Learning what the Chitinase A N-terminal domain-containing protein wants from a nanobody

The target is the Chitinase A N-terminal domain-containing protein from Paenibacillaceae.

Target sequence: MSSDNLEGNGNFKVAMYMWWGTNGTTYRLYENGVLIDTQNLSDRTPSAQEAVSTIANKAKGNYEYRAELVNFAGVVSSDSIMIQVTK
Parent nanobody, numbered straight along the chain from its first residue: QVQLQESGGGLVQAGGSLRLSCAASGSISDKDKVTWYRQAPGKQREWVATMVSRFLFAYASSVEGRFTLSRDNAKNTVYLQMNSLKPEDTAVYYCNLKKGSLDYWGQGTQVTVSS

Co-folded model of the target and the binder:
């Protein structure tokens, strides 16, 4: 098992929670560089902003998921997760 | 060298809740990845959930909505809140901390869900 990869089946969820940053207006999710989900966000003070993307029925392979939190000034937070589908 | 200690496992009836803890001997930075895996007897280790940063999380579909990751940086601890537990959640749960190319593993904590 590679130390850099998560292993899973082709069904999982990717979730964004923003506890410590500038509020966004839009969440974007890319799979291997292709935009696959966009959700509008609202002010949830004092709660964190959140978005959940459902990923289903992926064939075996490696998938990079990059999430962006976006506001009027551009991308204010982003991060990526690598998921390996093995089943 | 970071050491991880899981705790919070136990025996619980179906529908119940447990909170697992993964305590690290050093700090968990915003770029560190924390993953929970589980392994039932006779089965392969299964990915459960990952906290990539304070921002991005991923959950196996079988646990989404029931399990929630969180962390307390002052205590260098990541939590897995497990609600609405089912017998199929019975397993040893392992915590993995990834700091760059380095992997650290705990020894596991047993969760048993009776019907």
């Amino acid at each position: 098992m590679s130390s850099d990869n998560l292993e899973g089946n082709g069904n999982f969820k990717v979730a964004m929670y923003m506890w410590w940053g500038t509020n966004g207006t839009t969440y974007r999710l890319y799979e291997n560089g292709v935009l696959i989900d966009t959700q509008n966000l609202s002010d949830r003070t004092p709660s964190a902003q959140e978005a959940v993307s459902t990923i289903a029925n992926k064939a075996k392979g490696n998938y990079e998921y990059r999430a962006e939190l976006v506001n009027f000034a551009g991308v204010v937070s982003s991060d990526s997760i690598m998921i390996q589908v093995t089943k | 060298q970071v050491q991880l200690q899981e705790s919070g496992g136990g025996l619980v009836q179906a529908g119940g809740s447990l909170r697992l803890s993964c305590a690290a001997s050093g700090s968990i930075s915003d770029k560190d990845k924390v993953t929970w895996y589980r392994q039932a007897p006779g089965k392969q280790r299964e990915w459960v959930a990952t906290m990539v940063s304070r921002f991005l999380f991923a959950y196996a579909s079988s646990v989404e909505g029931r399990f929630t990751l969180s962390r307390d940086n002052a205590k260098n601890t990541v939590y897995l809140q497990m609600n609405s537990l089912k017998p199929e959640d019975t397993a040893v749960y392992y915590c993995n901390l990834k700091k760059g190319s380095l992997d650290y593993w705990g020894q596991g904590t047993q969760v048993t869900v009776s019907s």

Every structure and binding effect below is computed, not measured in a laboratory.

1. In the CDR2 loop of the parent sequence, S53 hydrogen-bonds to the target's D79, while F57 pairs backbone to backbone with the target's A15 and packs against A15 and Y17. The mutant is S53->F + F57->E. Is it better, worse, or the same as the parent sequence for binding the target?
Result: Much worse, by prediction. The model finds no reliable placement for the mutant. A likely reason is that E57 puts a charge where an aromatic ring lay against the target's A15 and Y17, though the S53 replacement may share the blame.

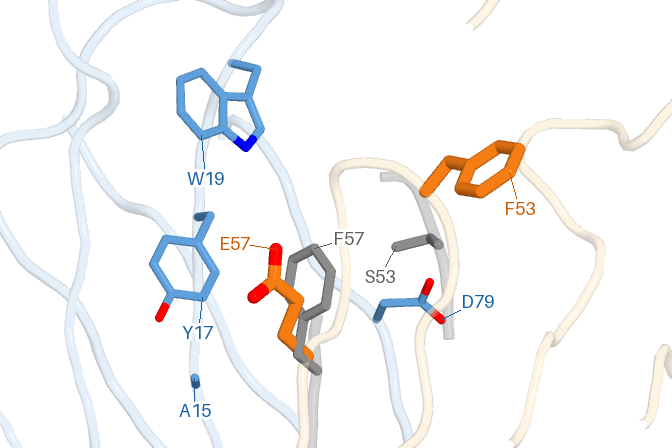
Close-up of S53->F + F57->E laid onto the parent pose, with old side chains gray, new ones orange and target residues, including Y17 and D79, blue. These views use one predicted model apiece and draw its polar contacts as dashes; some don't hold up in repeat predictions, and the text doesn't count them.

2. T35, in CDR1, only grazes the target's L6. F55, in CDR2, lies against the target's M16, M18, S77, S78 and D79, and its backbone pairs with Y17. Choose one label for T35->N + F55->P: beneficial, detrimental, or neutral.
Result: Predicted to be strongly detrimental. The mutant has no dependable modelled pose. Proline is stiff and lacks phenylalanine's broad ring, so it probably suits this backbone-paired stretch poorly; what N35 contributes cannot be separated.

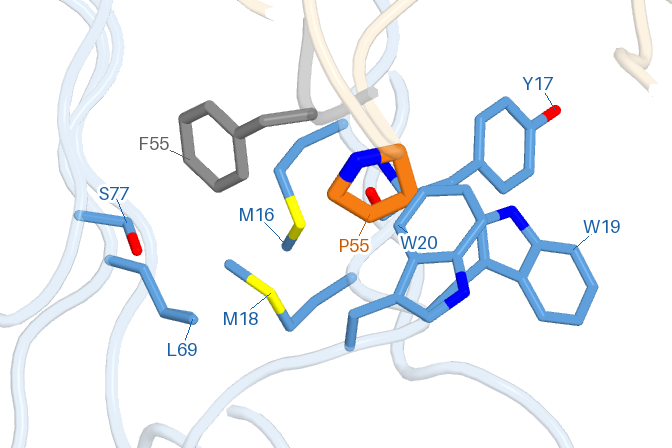
Close-up of F55->P laid onto the parent pose, near the target's M16, Y17, M18 and S77.

3. V52, in CDR2, packs on the target's I81. G100, in CDR3, has no steady contact with the target. What does V52->Q + G100->A do to binding?
Result: It is predicted to strengthen binding, and the mutant becomes the new parent sequence. Q52 now packs on the target's S80 as well as I81. The pose shifts, and R54 and F55 give up their contacts with the target's W20 and M18. A100 still touches nothing steadily. Glutamine's polar end may suit the mixed surface of S80 and I81, but the two replacements were not tested apart.

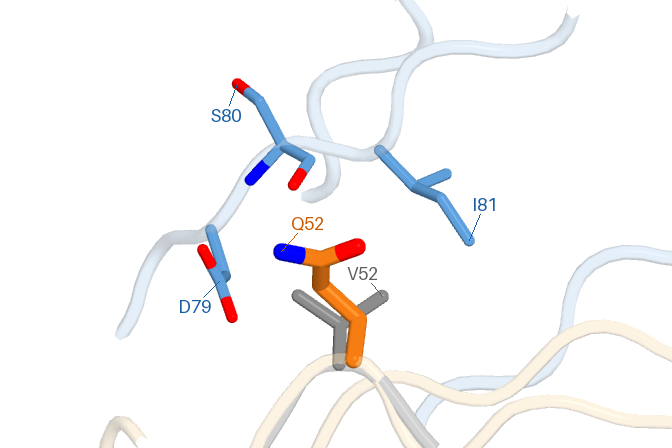
Close-up of V52->Q beside the target's D79, S80 and I81.

4. Q52 now packs on the target's S80 and I81, and its neighbor S53 still hydrogen-bonds to D79. Does Q52->N + S53->K confer improved recognition of the target?
Result: No, recognition is predicted to worsen greatly, and the binding pose is lost. Asparagine is shorter than glutamine, so it may not reach as well. Lysine's positive charge might have been expected to suit the acidic D79, so the contacts leave the failure only partly explained.

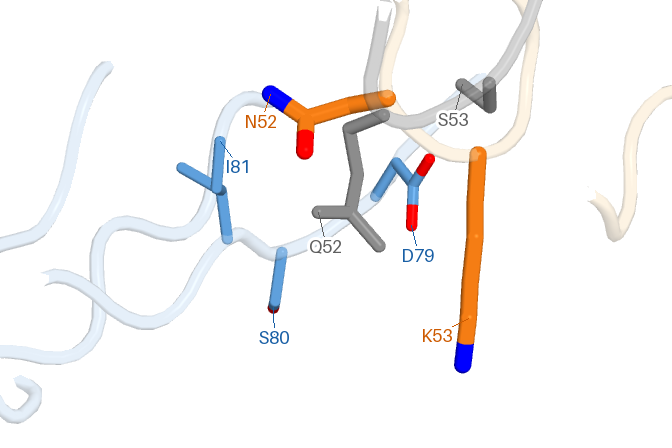
Close-up of Q52->N + S53->K laid onto the parent pose, with the target's D79, S80 and I81.

5. After the shift, F55 packs on the target's W19 and keeps its backbone pairing with Y17. Y59, at the far end of CDR2, pairs through its backbone with the target's K13. Is F55->T + Y59->H better, worse, or the same as the parent sequence?
Result: Much worse, by prediction, with no trustworthy pose. Threonine is small and has no aromatic ring to lay against W19, which is a plausible cause. H59 could also contribute, and this pair cannot say how much.

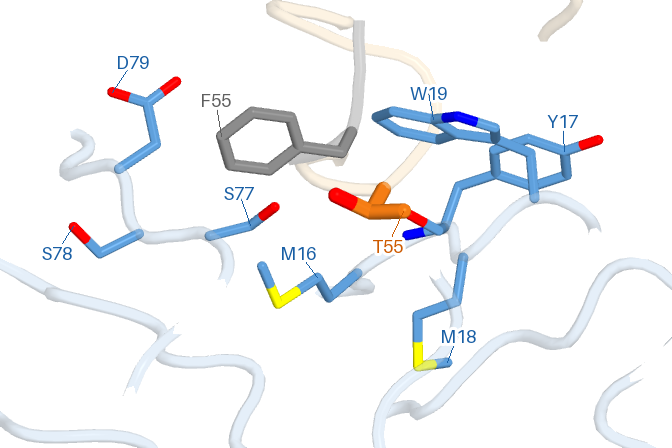
Close-up of F55->T laid onto the parent pose, near the target's Y17, W19 and S77.

6. Q52 packs on the target's S80 and I81, and A58, also in CDR2, brushes K13, V14 and I81. Choose one label for Q52->V + A58->I: beneficial, detrimental, or neutral.
Result: Strongly detrimental, as predicted by the model, which cannot settle the complex. Valine was the original residue at 52 and held a pose there, so suspicion falls on the bulkier I58 or on the combination.

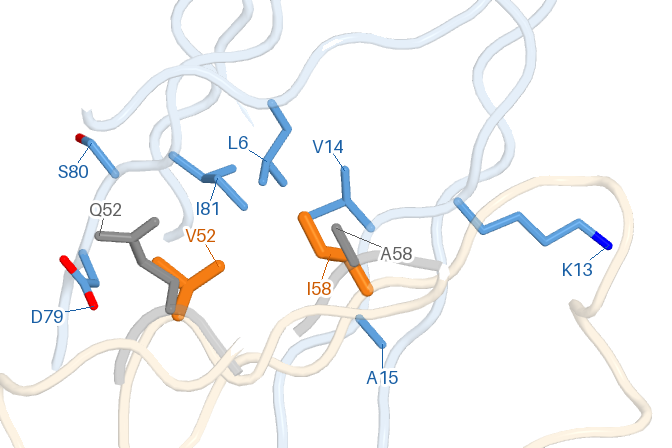
Close-up of Q52->V + A58->I laid onto the parent pose, near the target's K13, V14, S80 and I81.

7. F57 packs on the target's Y17 and pairs through its backbone with A15. D103, in CDR3, makes no steady contact. What does F57->L + D103->S do to binding?
Result: It is predicted to weaken binding severely, and the pose dissolves. Leucine is greasy but not aromatic, so the loss of the ring facing Y17 is the likelier cause, given that D103 was touching nothing steadily.

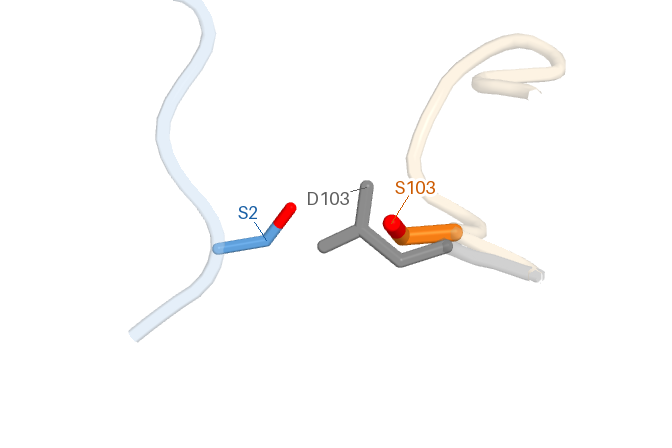
Close-up of D103->S laid onto the parent pose, with the target's S2.

8. K33, in CDR1, hydrogen-bonds to the backbone of the target's D4. Y59 contributes its backbone pairing with K13. Does K33->R + Y59->W confer improved recognition of the target?
Result: Yes, recognition is predicted to improve, and this mutant is the new parent sequence. R33 forms a salt bridge with D4 and a hydrogen bond to the backbone of S3. W59 keeps the K13 pairing and adds packing on K13, A15 and V52, while the binder's S61 gains a hydrogen bond to the backbone of F12. Tryptophan's larger aromatic surface probably helps, as may the new charge pairing, but their shares are unknown.

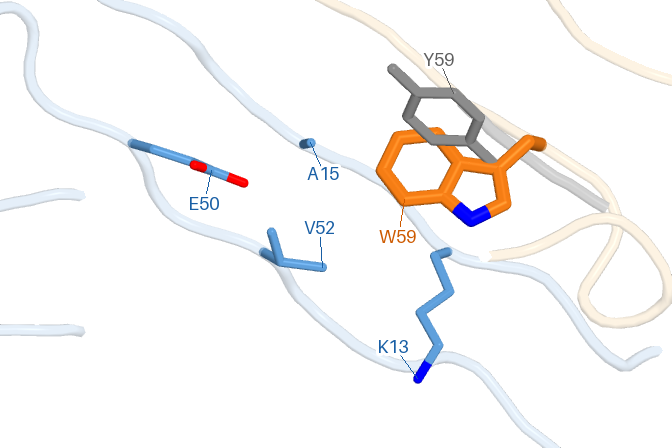
Close-up of Y59->W beside the target's K13, A15, E50 and V52.

9. S53 hydrogen-bonds to the target's D79, and R54, next to it in CDR2, packs on W19. Is S53->L + R54->Y better, worse, or the same as the parent sequence?
Result: Much worse, by prediction, without a stable modelled pose. Leucine's side chain cannot hydrogen-bond to D79, a plausible loss, although the change at R54 is tangled up with it.

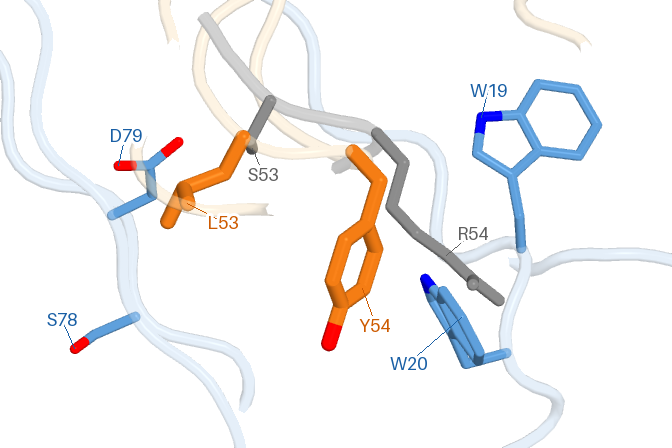
Close-up of S53->L + R54->Y near the target's W19, W20, S78 and D79.

10. L56, in the middle of CDR2, packs on the target's D79, S80 and I81. A58 brushes K13, V14, I81 and I83. Choose one label for L56->Y + A58->L: beneficial, detrimental, or neutral.
Result: Predicted to be strongly detrimental, since the complex no longer resolves. Both new side chains are larger than the old ones, so crowding is a reasonable guess, but the pair does not show which one matters.

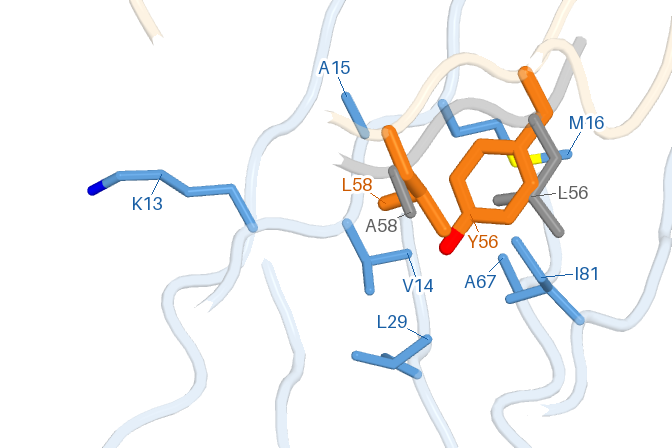
Close-up of L56->Y + A58->L laid onto the parent pose, near the target's V14, A67 and I81.

11. F57 packs on the target's Y17 and pairs with A15 through its backbone, while A58 makes only light contacts. What does F57->Y + A58->G do to binding?
Result: It is predicted to weaken binding greatly, again with no reliable pose. Tyrosine keeps the ring, so lost aromaticity cannot be the reason. The added hydroxyl, or the flexibility glycine brings, may be at fault.

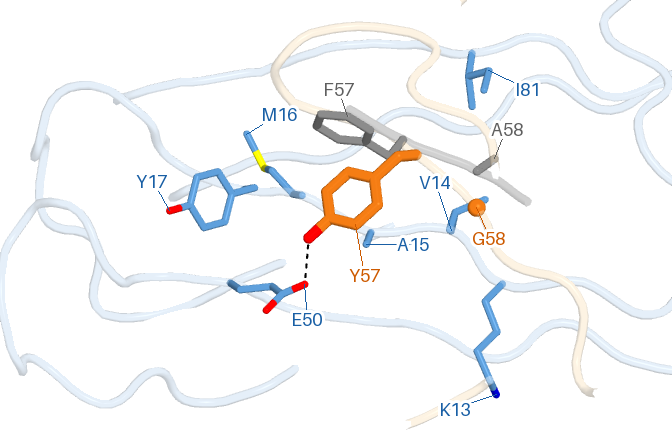
Close-up of F57->Y + A58->G near the target's V14, A15, Y17 and I81.

12. Q52 packs on the target's S80 and I81. F55 packs on M16 and M18, with its backbone paired to Y17. Does Q52->L + F55->L confer improved recognition of the target?
Result: No, recognition is predicted to worsen sharply, and no firm pose emerges. The mutant gives up glutamine's polar group and phenylalanine's ring together; either loss could matter.

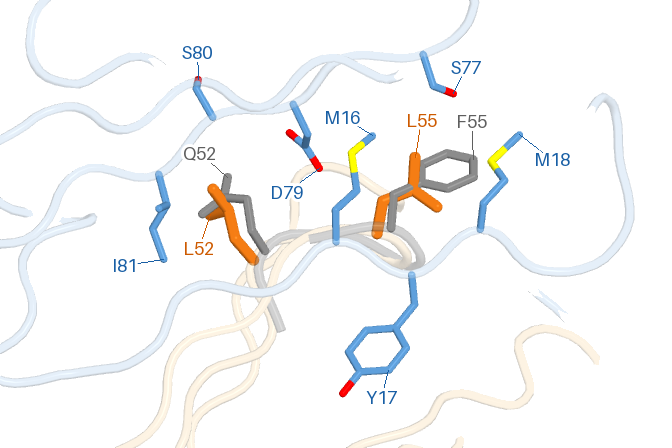
Close-up of Q52->L + F55->L near the target's M16, M18, S80 and I81.

13. S53 hydrogen-bonds to the target's D79, and L56 packs on D79, S80 and I81. Is S53->T + L56->I, a pair of close chemical relatives, better, worse, or the same as the parent sequence?
Result: Much worse, by prediction. Yet T53 keeps the hydrogen bond and also packs on D79, and I56 keeps its neighbors and adds V14. The contacts do not explain this drop.

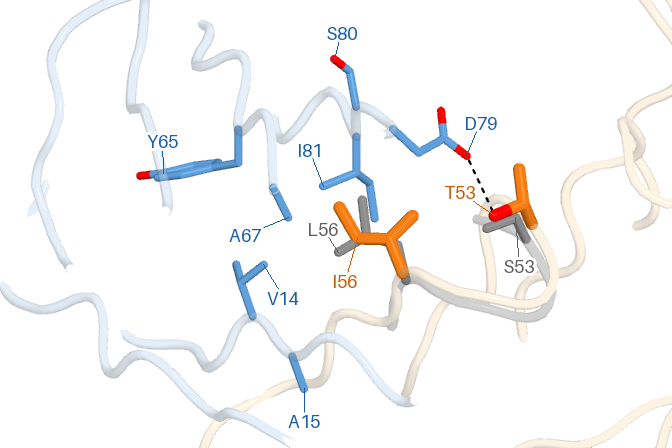
Close-up of S53->T + L56->I near the target's V14, D79, S80 and I81.

14. S53 holds its hydrogen bond to the target's D79, and A58 brushes K13, V14, I81 and I83. Choose one label for S53->G + A58->I: beneficial, detrimental, or neutral.
Result: Detrimental, by prediction, though less drastically than many mutants above. G53 hardly meets D79, while I58 packs on the target's F12, V14, I81 and I83. The extra greasy contact apparently does not make up for the lost hydrogen bond.

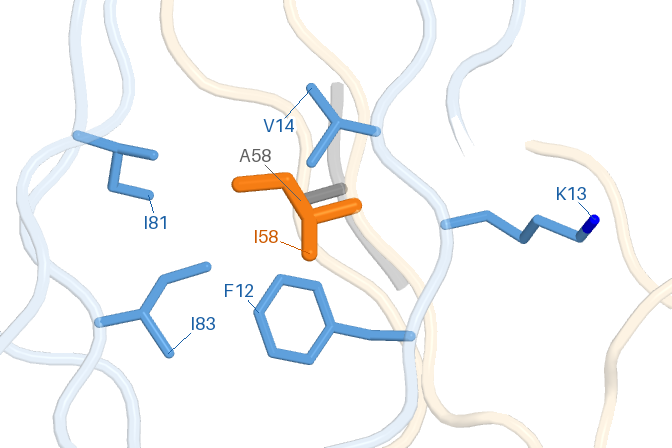
Close-up of A58->I near the target's F12, V14, I81 and I83.

15. In CDR3 of the parent sequence, K98 forms a salt bridge with the target's D4, and D103 hydrogen-bonds to S3. What does K98->F + D103->N do to binding?
Result: Nothing notable; predicted binding holds steady, and the parent sequence is kept. Neither F98 nor N103 has a steady contact with the target. The lost polar links therefore seem to count for little in the prediction.

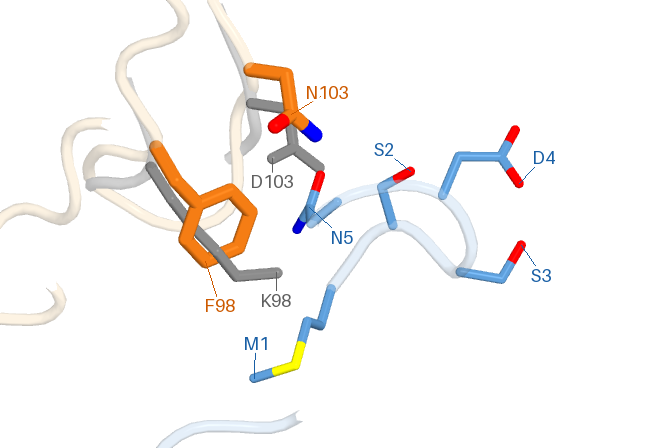
Close-up of K98->F + D103->N near the target's S2, S3 and D4.

16. T50, at the start of CDR2, packs on the target's L6 and I81. L56 packs on D79, S80 and I81. Does T50->V + L56->M confer improved recognition of the target?
Result: Yes, recognition is predicted to improve greatly, and this mutant becomes the parent sequence. V50 keeps L6 but drops I81. M56 keeps all its neighbors and adds the target's Y65 and A67. Elsewhere, the binder's E46 gains a salt bridge with K87, while R33 loses its salt bridge with D4. Methionine's long, flexible, greasy side chain probably accounts for the wider packing, but credit for the gain belongs to the pair.

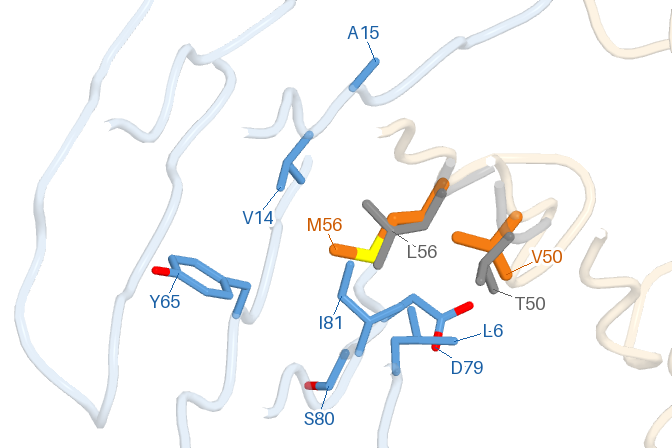
Close-up of T50->V + L56->M near the target's L6, Y65, D79 and I81.

This last mutant is the best design overall, predicted to bind far better than the starting nanobody.

Final sequence: QVQLQESGGGLVQAGGSLRLSCAASGSISDKDRVTWYRQAPGKQREWVAVMQSRFMFAWASSVEGRFTLSRDNAKNTVYLQMNSLKPEDTAVYYCNLKKASLDYWGQGTQVTVSS

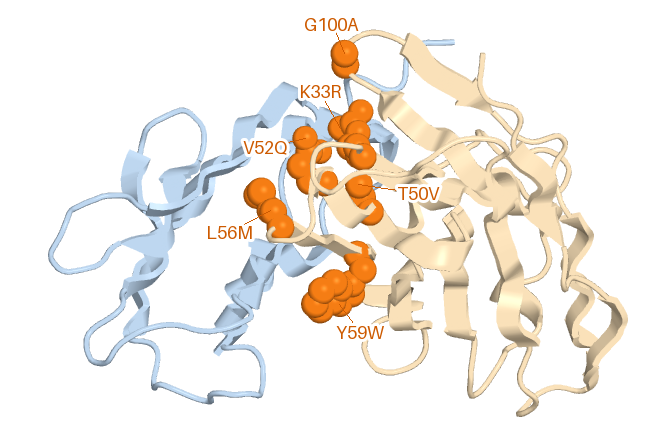
The whole final complex, with the target pale blue, the binder pale orange and the side chains that differ from the start shown as orange spheres.

What this target wants from a binder

The predictions favor a CDR2 that runs along the target's N11 to Y17 stretch, with F55, F57, W59 and S61 pairing through their backbones. Keep phenylalanine at 55 and 57: every replacement tried there fails badly, though always alongside a second change. A large aromatic at 59 looks favorable, and histidine is doubtful.

Facing the target's D79 to I81, the predictions favor glutamine at 52, serine at 53 and methionine at 56. Asparagine, leucine and a return to valine at 52 all appear in failed pairs. So does every replacement of S53, even threonine, which keeps the hydrogen bond. At 56, a flexible, greasy side chain is favored over tyrosine or isoleucine. A small alanine at 58 is the safest choice, since isoleucine, leucine and glycine all appear in losing pairs.

At the edges, arginine at 33 and valine at 50 came in with winning pairs, so their own worth is unproven. CDR3 looks more forgiving: K98 and D103 can lose their contacts together at little predicted cost. Above all, avoid putting charge in place of the aromatic at 57, and do not judge a replacement by its contacts alone.